# Designing a minibinder against ribonuclease VapC: a greasy groove ringed by arginines

The target was ribonuclease VapC, a bacterial protein; VapC proteins are typically the toxin halves of toxin–antitoxin pairs. The chosen site poses two chemical problems at once. Its center is a groove lined with leucines and aromatic rings, which calls for well-fitted greasy side chains. Its rim carries several arginines, which call for negative charge or flat packing surfaces and make extra positive charge a risk. A binder must satisfy both with one small helical scaffold. Structures and outcomes alike were computed, not measured, so whether any of these designs binds is unknown.

Target sequence: MILVDTGAWLALLDRRDASHGLCCDFFRNNREPLMTTWPVLVECVHLMFGRIGVSKTLAWLHTLESQGVGIFVMEASHFPRVIALMNQFRDLPMDLADASLVLLAEESGEGRIVSTDERDFHAYRWKNQYPFRNLLLEQP

Starting minibinder, 94 residues: SLEKFSKEEKEKAKKELKKIVEEVEKLIGKKLSEKDKKEIKKLLEEYDKVKNKFFPQPPSFLLFLYNNFAENNEEYQKHLEALKKNAKEFIEEL

Computed backbone of the complex, before any changes:
Amino acid sequence: MILVDTGAWLALLDRRDASHGLCCDFFRNNREPLMTTWPVLVECVHLMFGRIGVSKTLAWLHTLESQGVGIFVMEASHFPRVIALMNQFRDLPMDLADASLVLLAEESGEGRIVSTDERDFHAYRWKNQYPFRNLLLEQP
Amino acid sequence: SLEKFSKEEKEKAKKELKKIVEEVEKLIGKKLSEKDKKEIKKLLEEYDKVKNKFFPQPPSFLLFLYNNFAENNEEYQKHLEALKKNAKEFIEEL
Repeated sequence: MILVDTGAWLALLDRRDASHGLCCDFFRNNREPLMTTWPVLVECVHLMFGRIGVSKTLAWLHTLESQGVGIFVMEASHFPRVIALMNQFRDLPMDLADASLVLLAEESGEGRIVSTDERDFHAYRWKNQYPFRNLLLEQP
Repeated sequence: SLEKFSKEEKEKAKKELKKIVEEVEKLIGKKLSEKDKKEIKKLLEEYDKVKNKFFPQPPSFLLFLYNNFAENNEEYQKHLEALKKNAKEFIEEL
């Protein structure tokens, strides 16, 4: 299973994004289940309406559903951990979308991610000790 | 999940995927006409239908990317190579 952040979705969907080519290559060749989070989707939809319009954004959401991309659902019991994460990384700052991905890594035991945010995900740790492995920026 | 499909259904799926691979191999390395580009789209649609029925995981973005972003011969050839590789791997799993 591979986690996908907001920046990776945006890069996939916007031809002008500097990482568009890398993201297309990853998604074209990926052989593993993909998972993202509802906070990530909210952020993507908010930004994409202005960038690519409503119709393409809805086509992308339909593709996520029809192709079975997993979407992590947060619960009220997650509040203490999310708040602790966002407080720990307040100077970046860590947003809710990033916190939801760290929480997903903790709940699933998966640290492999596709992200355009090398700096922030390089700094993040899940379970306070495990690094993320960014598959988008690795060389073959 | 493959357990719910008969031997006959699996063999039909293999035959369909093998046909897709054969057609893709005719197009790899070729200077692609507009007719060829329409054929690639048709092959991707057929691939998605078989893949989604038998292998709901992993997600495939091949058709989505082709419809929205394929513009030059290098990109078309990347789609053909990815389709061939993925189809061959699913044939082995059936």

In the starting model, the binder's helix 3 filled the groove. F61, F64 and L65 lay against target residues that included W9, L12, F27, W60 and T63, while F69 reached L13 and H20 at the far end. A loop just before this helix, Q57 to S60, ran along target residues R31 to V69. Helix 4 faced the arginine rim: K78 paired with D25, and E89 and E93 paired with R31. Each variant below was built on the current lead, which at first was this starting design.

## F69H

Binder residue F69, near the end of helix 3, packed on target residues L13, R15 and H20, and its backbone hydrogen-bonded to R15. The swap put a smaller, more polar ring there. Predicted binding was essentially unchanged, and the current lead stayed as it was. H69 kept only the packing on H20. The lost contacts evidently cost little in the calculation, perhaps because this position sits at the end of the groove.

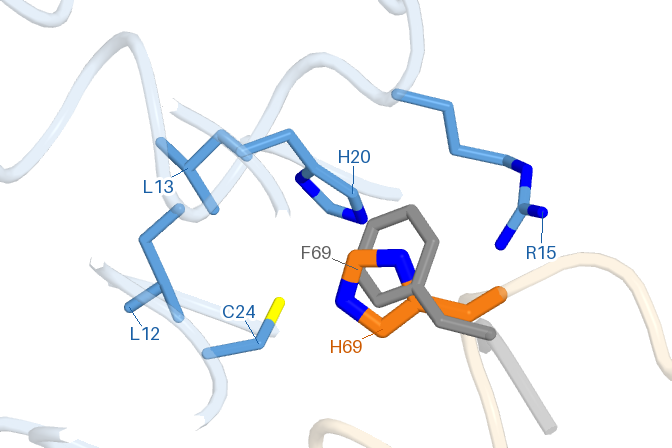
Close-up of F69H, with the old side chain in gray, the new one in orange, and target residues including L13, R15 and H20 in blue. These views use one predicted model apiece and draw its polar contacts as dashes; the text goes by what most predictions agree on, which may be fewer bonds.

## P59M

P59, in the loop leading into helix 3, packed on target residues P33, L34, Q67 and V69. Methionine is also greasy, but longer and more flexible. The variant was inferior by the score, and P59 was retained. M59 still touched P33, L34 and V69 and added E32, but neighboring P58 lost its contacts with R31 and E32. A likely reason is that the bulkier, floppier chain disturbed a loop that the compact proline had suited.

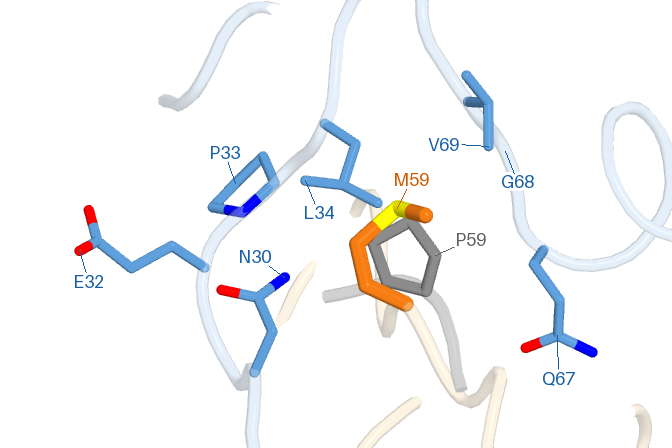
Close-up of P59M, with target residues including E32, P33, L34 and V69.

## F90L

F90, on helix 4, packed its ring on target residue R31. Leucine kept the position greasy but removed the aromatic face. The calculation gave no clear preference either way, so the lead did not change. L90 made no lasting contact with the target, and K78 lost its packing on R28, while K85 gained a hydrogen bond to N29. The new bond may have offset some of the loss, though the contacts alone don't settle it.

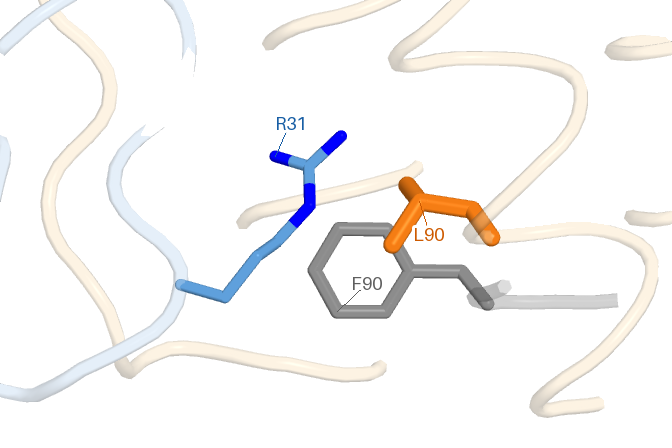
Close-up of F90L, with target residue R31.

## L65D

L65, in the middle of helix 3, packed on target residues L12, C24 and R28. Aspartate replaced a greasy side chain with a charged one of smaller reach. The variant was strongly disfavored by the calculation, and L65 stayed. The model no longer placed D65 reliably, so no new contacts can be read. The likely problem was burying a negative charge beside L12, even with R28 close by.

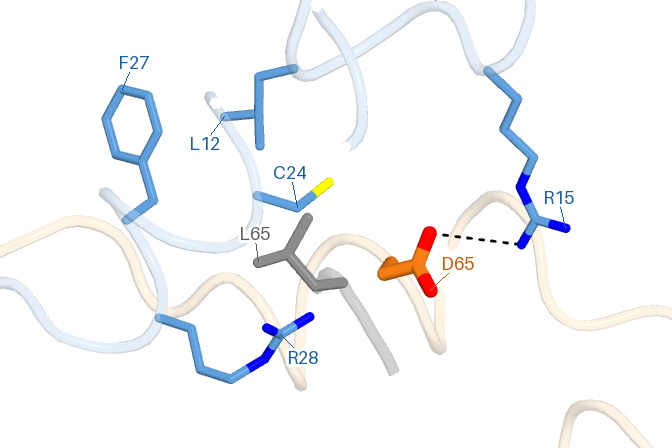
Close-up of L65D, with target residues including L12, C24, F27 and R28.

## P56E and F64L

Two swaps were made together. P56, in the loop, had only a glancing contact with target residue Q67. F64, on helix 3, packed on L13, A59, W60 and T63. The pair was computed to be highly unfavorable, and neither swap was kept. Neither new residue had a dependable position in the model. Losing the aromatic ring at 64 is a plausible cause, given how much more F64 touched, but the two effects were not separated.

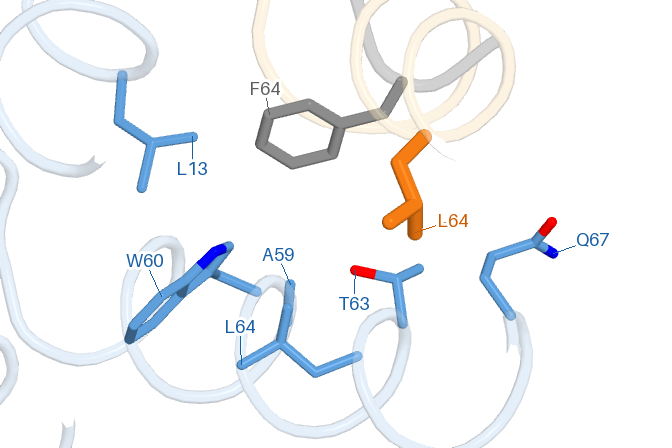
Close-up of F64L, with target residues including L13, A59, W60 and T63.

## F61I

F61, at the start of helix 3, had the widest greasy contact in the design: W9, L12, F27, T63, L64 and V69 of the target. Isoleucine is greasy too, but smaller and without a ring. This swap was expected to reduce affinity severely, and F61 remained in the lead. The model gave no trustworthy placement for I61. The simplest inference is that isoleucine was too small to fill the space that the phenylalanine ring had occupied.

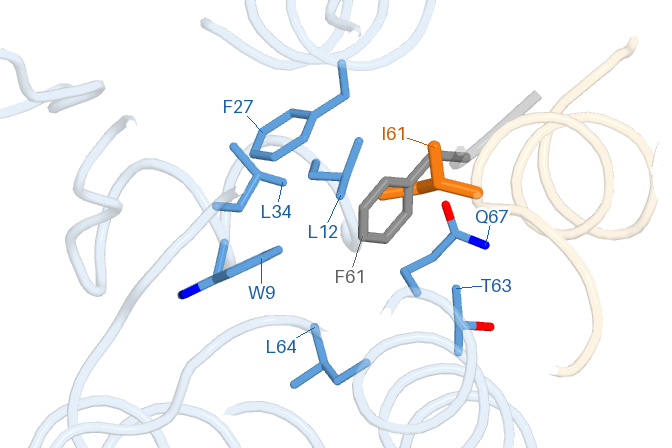
Close-up of F61I, with target residues including W9, L12, F27, T63 and L64.

## F64Y

This variant returned to F64 and its neighbors L13, A59, W60 and T63. Tyrosine keeps the aromatic ring and adds a hydroxyl group. By the score it was neither superior nor inferior in any meaningful way, and the lead was left alone. Y64 packed on the same four target residues. Keeping the ring probably preserved the fit, while the hydroxyl brought no visible new contact.

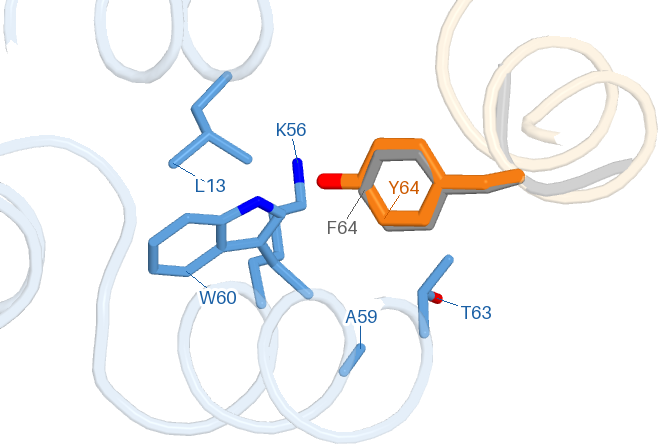
Close-up of F64Y, with target residues including L13, A59, W60 and T63.

## K78R and H79R

Both swaps fell on helix 4. K78 formed a salt bridge with target residue D25 while lying close to the like-charged R28; H79 only brushed R28. Arginine at both positions kept the charge at 78 and added one at 79. Predicted binding was greatly reduced, so both original residues stayed. The new side chains could not be placed with confidence. Crowding more positive charge around R28 is a reasonable explanation, though the two swaps were not tested apart.

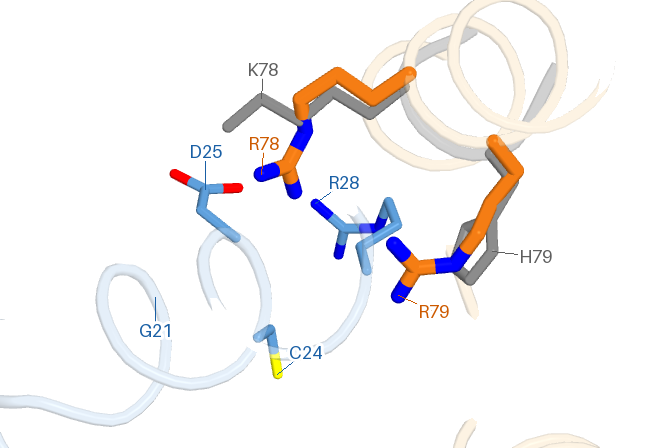
Close-up of K78R and H79R, laid onto the earlier design's pose, with target residues including D25 and R28.

## E71F and A82S

E71, in the loop after helix 3, packed on target residue R15 and formed a salt bridge with it. A82, on helix 4, packed on R28. The first swap exchanged a charge for a ring; the second added a small polar group. Together they were strongly disfavored by the calculation, and the lead kept E71 and A82. Neither replacement settled into a reliable position. Loss of the charge pair with R15 may have contributed, but the share of each swap is unknown.

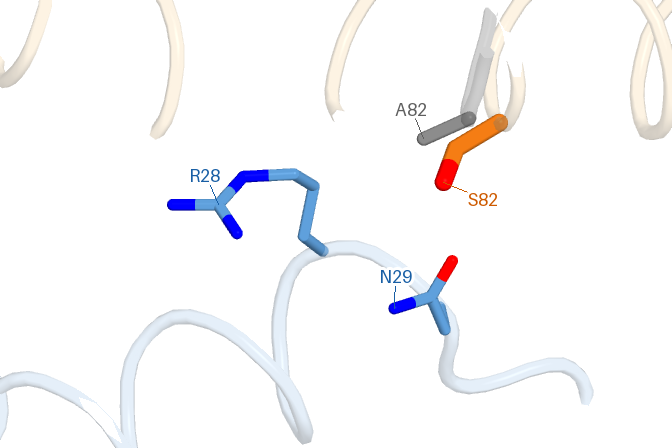
Close-up of A82S, laid onto the earlier design's pose, with target residues R28 and N29.

## E75W

E75, near the start of helix 4, made only slight contact with target residue R15. Tryptophan replaced its negative charge with a large, neutral ring system. The variant was far inferior by the score, and E75 was kept. No reliable contacts could be assigned to W75. Either the added bulk or the loss of a negative charge near R15 could be responsible; this single swap cannot tell them apart.

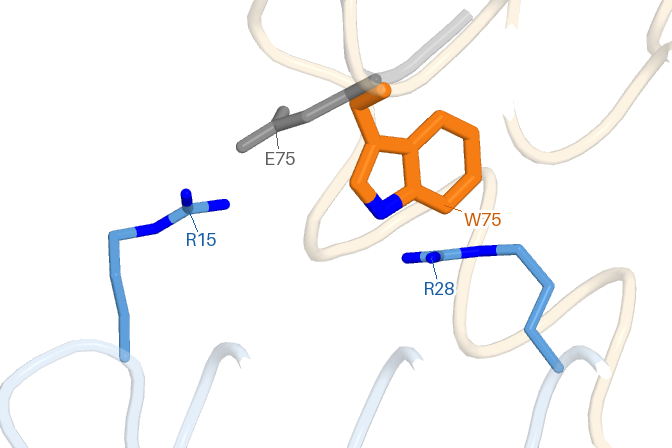
Close-up of E75W, laid onto the earlier design's pose, with target residues R15 and R28.

## L65Y

At L65, the leucine seated against L12, C24 and R28, tyrosine brought a larger aromatic side chain with a polar tip. It was computed to be highly unfavorable, and leucine held its place. Y65 had no well-defined position in the model. Because aspartate had failed here through a different kind of change, size now looked like a second constraint: the ring was probably too big for the space leucine had filled.

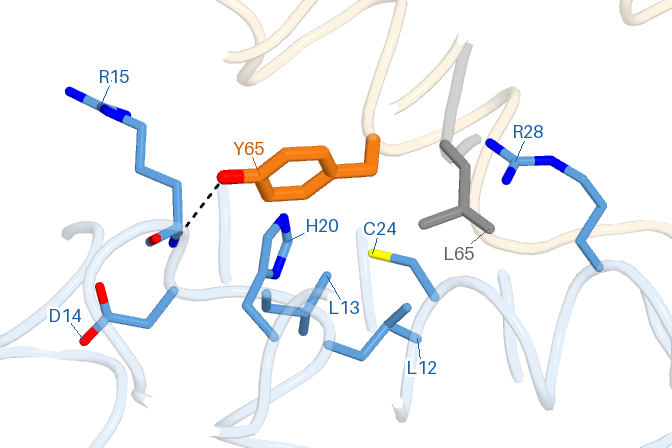
Close-up of L65Y, with target residues including L12, H20, C24 and R28.

## L65F and K78A

This variant paired another ring at 65 with the removal of charge at 78. L65 packed on L12, C24 and R28; K78 held the salt bridge with D25 and also packed on R28. The combination was expected to reduce affinity sharply, and the lead was unchanged. Neither new side chain was placed dependably. An oversized ring and a lost salt bridge are both credible causes, and the pair leaves them tangled.

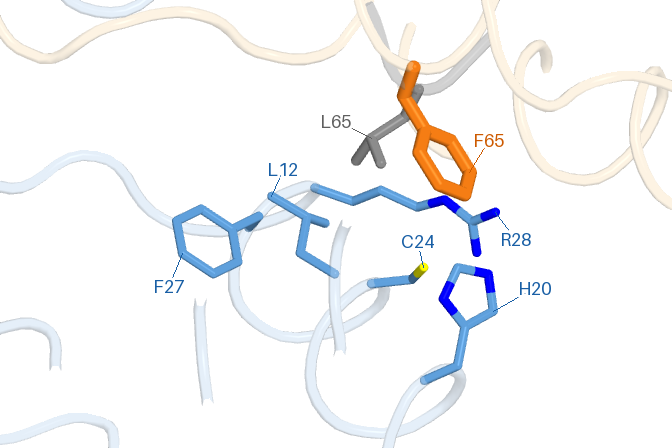
Close-up of L65F, with target residues including L12, C24, F27 and R28.

## A82K

A82, a small residue on helix 4, packed closely on target residue R28. Lysine made it long and positively charged. Predicted binding fell steeply, and A82 stayed in the lead. K82 had no position the model could support. Here the swap stood alone, so the penalty belongs to it: a bulky positive chain was probably a poor neighbor for an arginine.

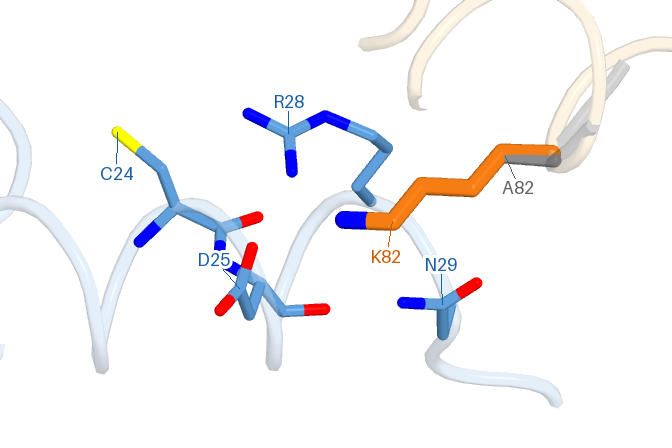
Close-up of A82K, laid onto the earlier design's pose, with target residues including D25 and R28.

## S60N

S60, the loop residue just before helix 3, hydrogen-bonded through its backbone to target residue Q67. Asparagine is polar like serine but larger, with an amide side chain. The variant was favored by the calculation and became the current lead. N60 kept the same backbone hydrogen bond, and no new target contact appeared. The contacts therefore do not explain the gain.

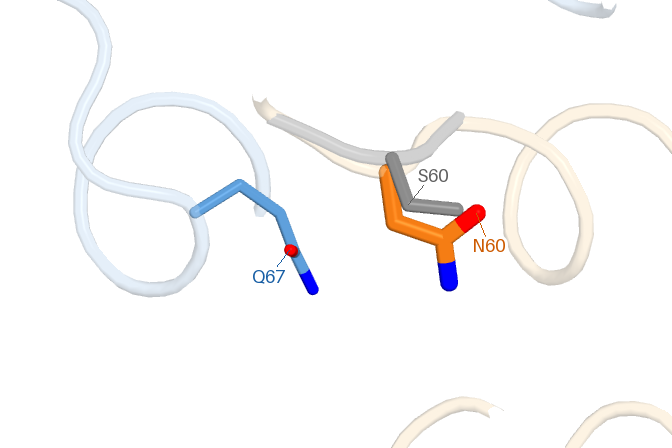
Close-up of S60N, with target residue Q67.

## L65Y and E89K

Tyrosine at 65 was tried again, now in the lead carrying N60 and together with a charge reversal on helix 4. L65 packed on L12 and C24; E89 packed on R31 and formed a salt bridge with it. The pair was strongly disfavored, and neither swap was carried forward. Both new residues lacked a believable placement. Tyrosine had already failed alone, and lysine facing R31 would put like charges together, but E89K was not isolated.

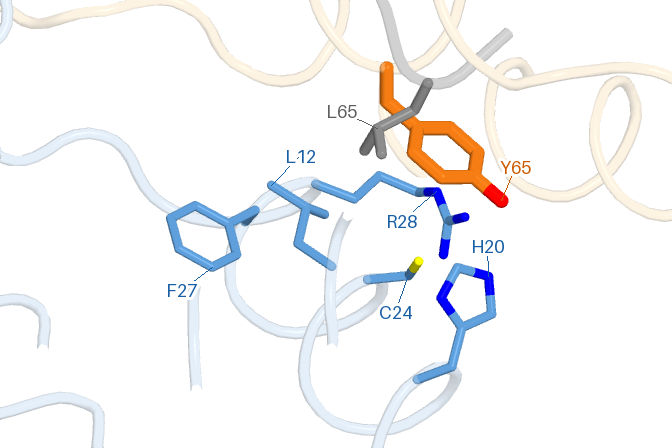
Close-up of L65Y in the lead carrying N60, with target residues including L12, C24, F27 and R28.

## P58K and N68L

P58, in the loop, packed on target residues R31 and E32. N68, on helix 3, only grazed R15 and K56. Lysine and leucine replaced them. Predicted binding was about level with the lead, which stayed in place. K58 sat near the like-charged R31, while L68 packed on K56. Elsewhere, K51 gained a hydrogen bond to Q67, but Q57 lost its own to the backbone of G68. These mixed changes fit a result with no clear direction.

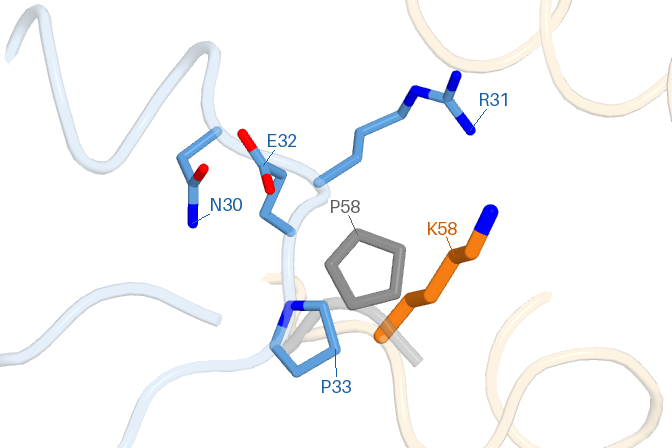
Close-up of P58K, with target residues including R31, E32 and P33.

## P58A

The same proline, which packed on R31 and E32, was replaced by alanine, a smaller and uncharged residue. This variant was superior by the score and became the current lead. A58 still packed on R31. K51 and N52, on the binder's helix 2, gained hydrogen bonds to Q67, although Q57 again lost its bond to G68. Alanine may have helped by trimming bulk without placing a positive charge beside R31, as lysine had.

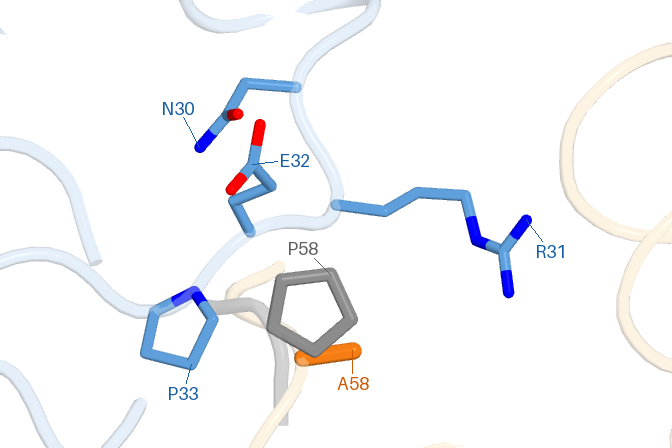
Close-up of P58A, with target residues including R31, E32 and P33.

## L65I and H79T

L65 packed on L12, C24 and R28, and H79, on helix 4, packed on R28. Isoleucine kept a greasy side chain of the same size but different branching; threonine was smaller than histidine. The pair was computed to be favorable, and both swaps entered the lead. I65 kept all three of its predecessor's contacts and added F27, while T79 only skimmed R28. The better-filled groove is a likely contributor, but the effect of H79T was not isolated.

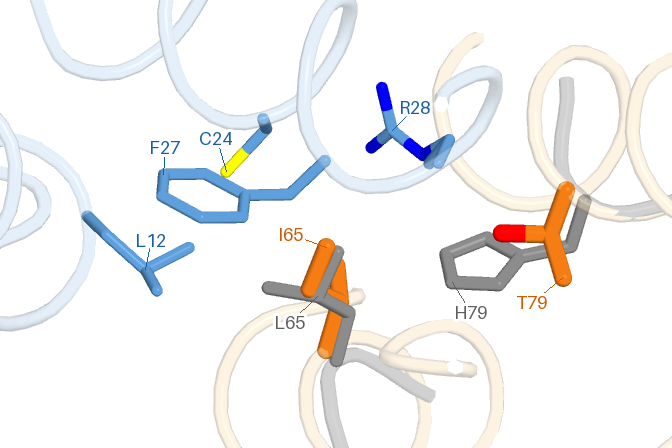
Close-up of L65I and H79T, with target residues L12, C24, F27 and R28.

## The resulting design

The overall best design was this lead, carrying P58A, S60N, L65I and H79T. It was strongly favored by the calculation over the starting design.

Final design: SLEKFSKEEKEKAKKELKKIVEEVEKLIGKKLSEKDKKEIKKLLEEYDKVKNKFFPQAPNFLLFIYNNFAENNEEYQKTLEALKKNAKEFIEEL

Its helix 3 still filled the groove, while D48, K51 and N52 on helix 2 all hydrogen-bonded to target residue Q67. On helix 4, E75 now formed a salt bridge with R15, and N86 hydrogen-bonded to the backbone of R28.

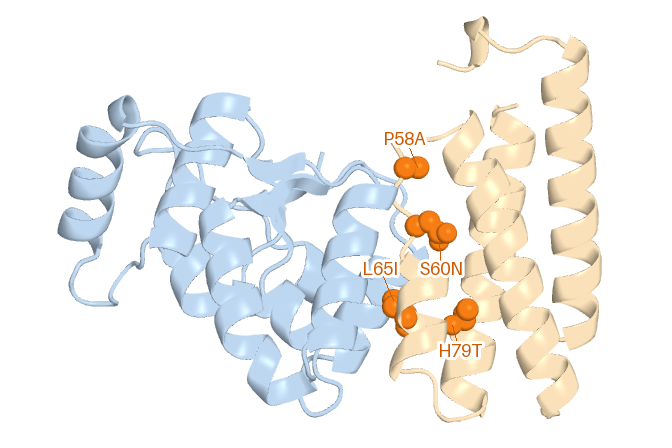
The whole final complex, with the target in pale blue, the binder in pale orange, and the side chains that differ from the start as orange spheres.

## What this target wants from a binder

The predictions favor a helix whose greasy face fits the groove closely. Position 61 should stay phenylalanine, since the smaller isoleucine was heavily penalized. Position 64 appears to need an aromatic ring: phenylalanine and tyrosine scored alike, while leucine failed only in company with P56E. Position 65 suits a leucine-sized aliphatic side chain. Aspartate and tyrosine each failed there alone, phenylalanine failed alongside K78A, and isoleucine did well alongside H79T. Position 69 is more forgiving, as histidine was tolerated.

In the loop, the predictions favor compact residues: proline over methionine at 59, and alanine over proline at 58. Asparagine is preferred to serine at 60, for reasons the contacts don't show.

Around the rim, the charges should answer the target's own. Glutamates at 71, 75, 89 and 93 all pair with arginines in the final model, and K78 pairs with D25. Replacing E75 with tryptophan was clearly unfavorable; the evidence at 71, 78 and 89 comes only from combined swaps, and 93 was never varied. Position 82, against R28, should stay small: lysine failed there on its own, while serine was tried only with E71F. F90 can become leucine at little predicted cost.

What to avoid, then, is charge or excess bulk at 65, lost volume at 61, and added positive charge facing R28.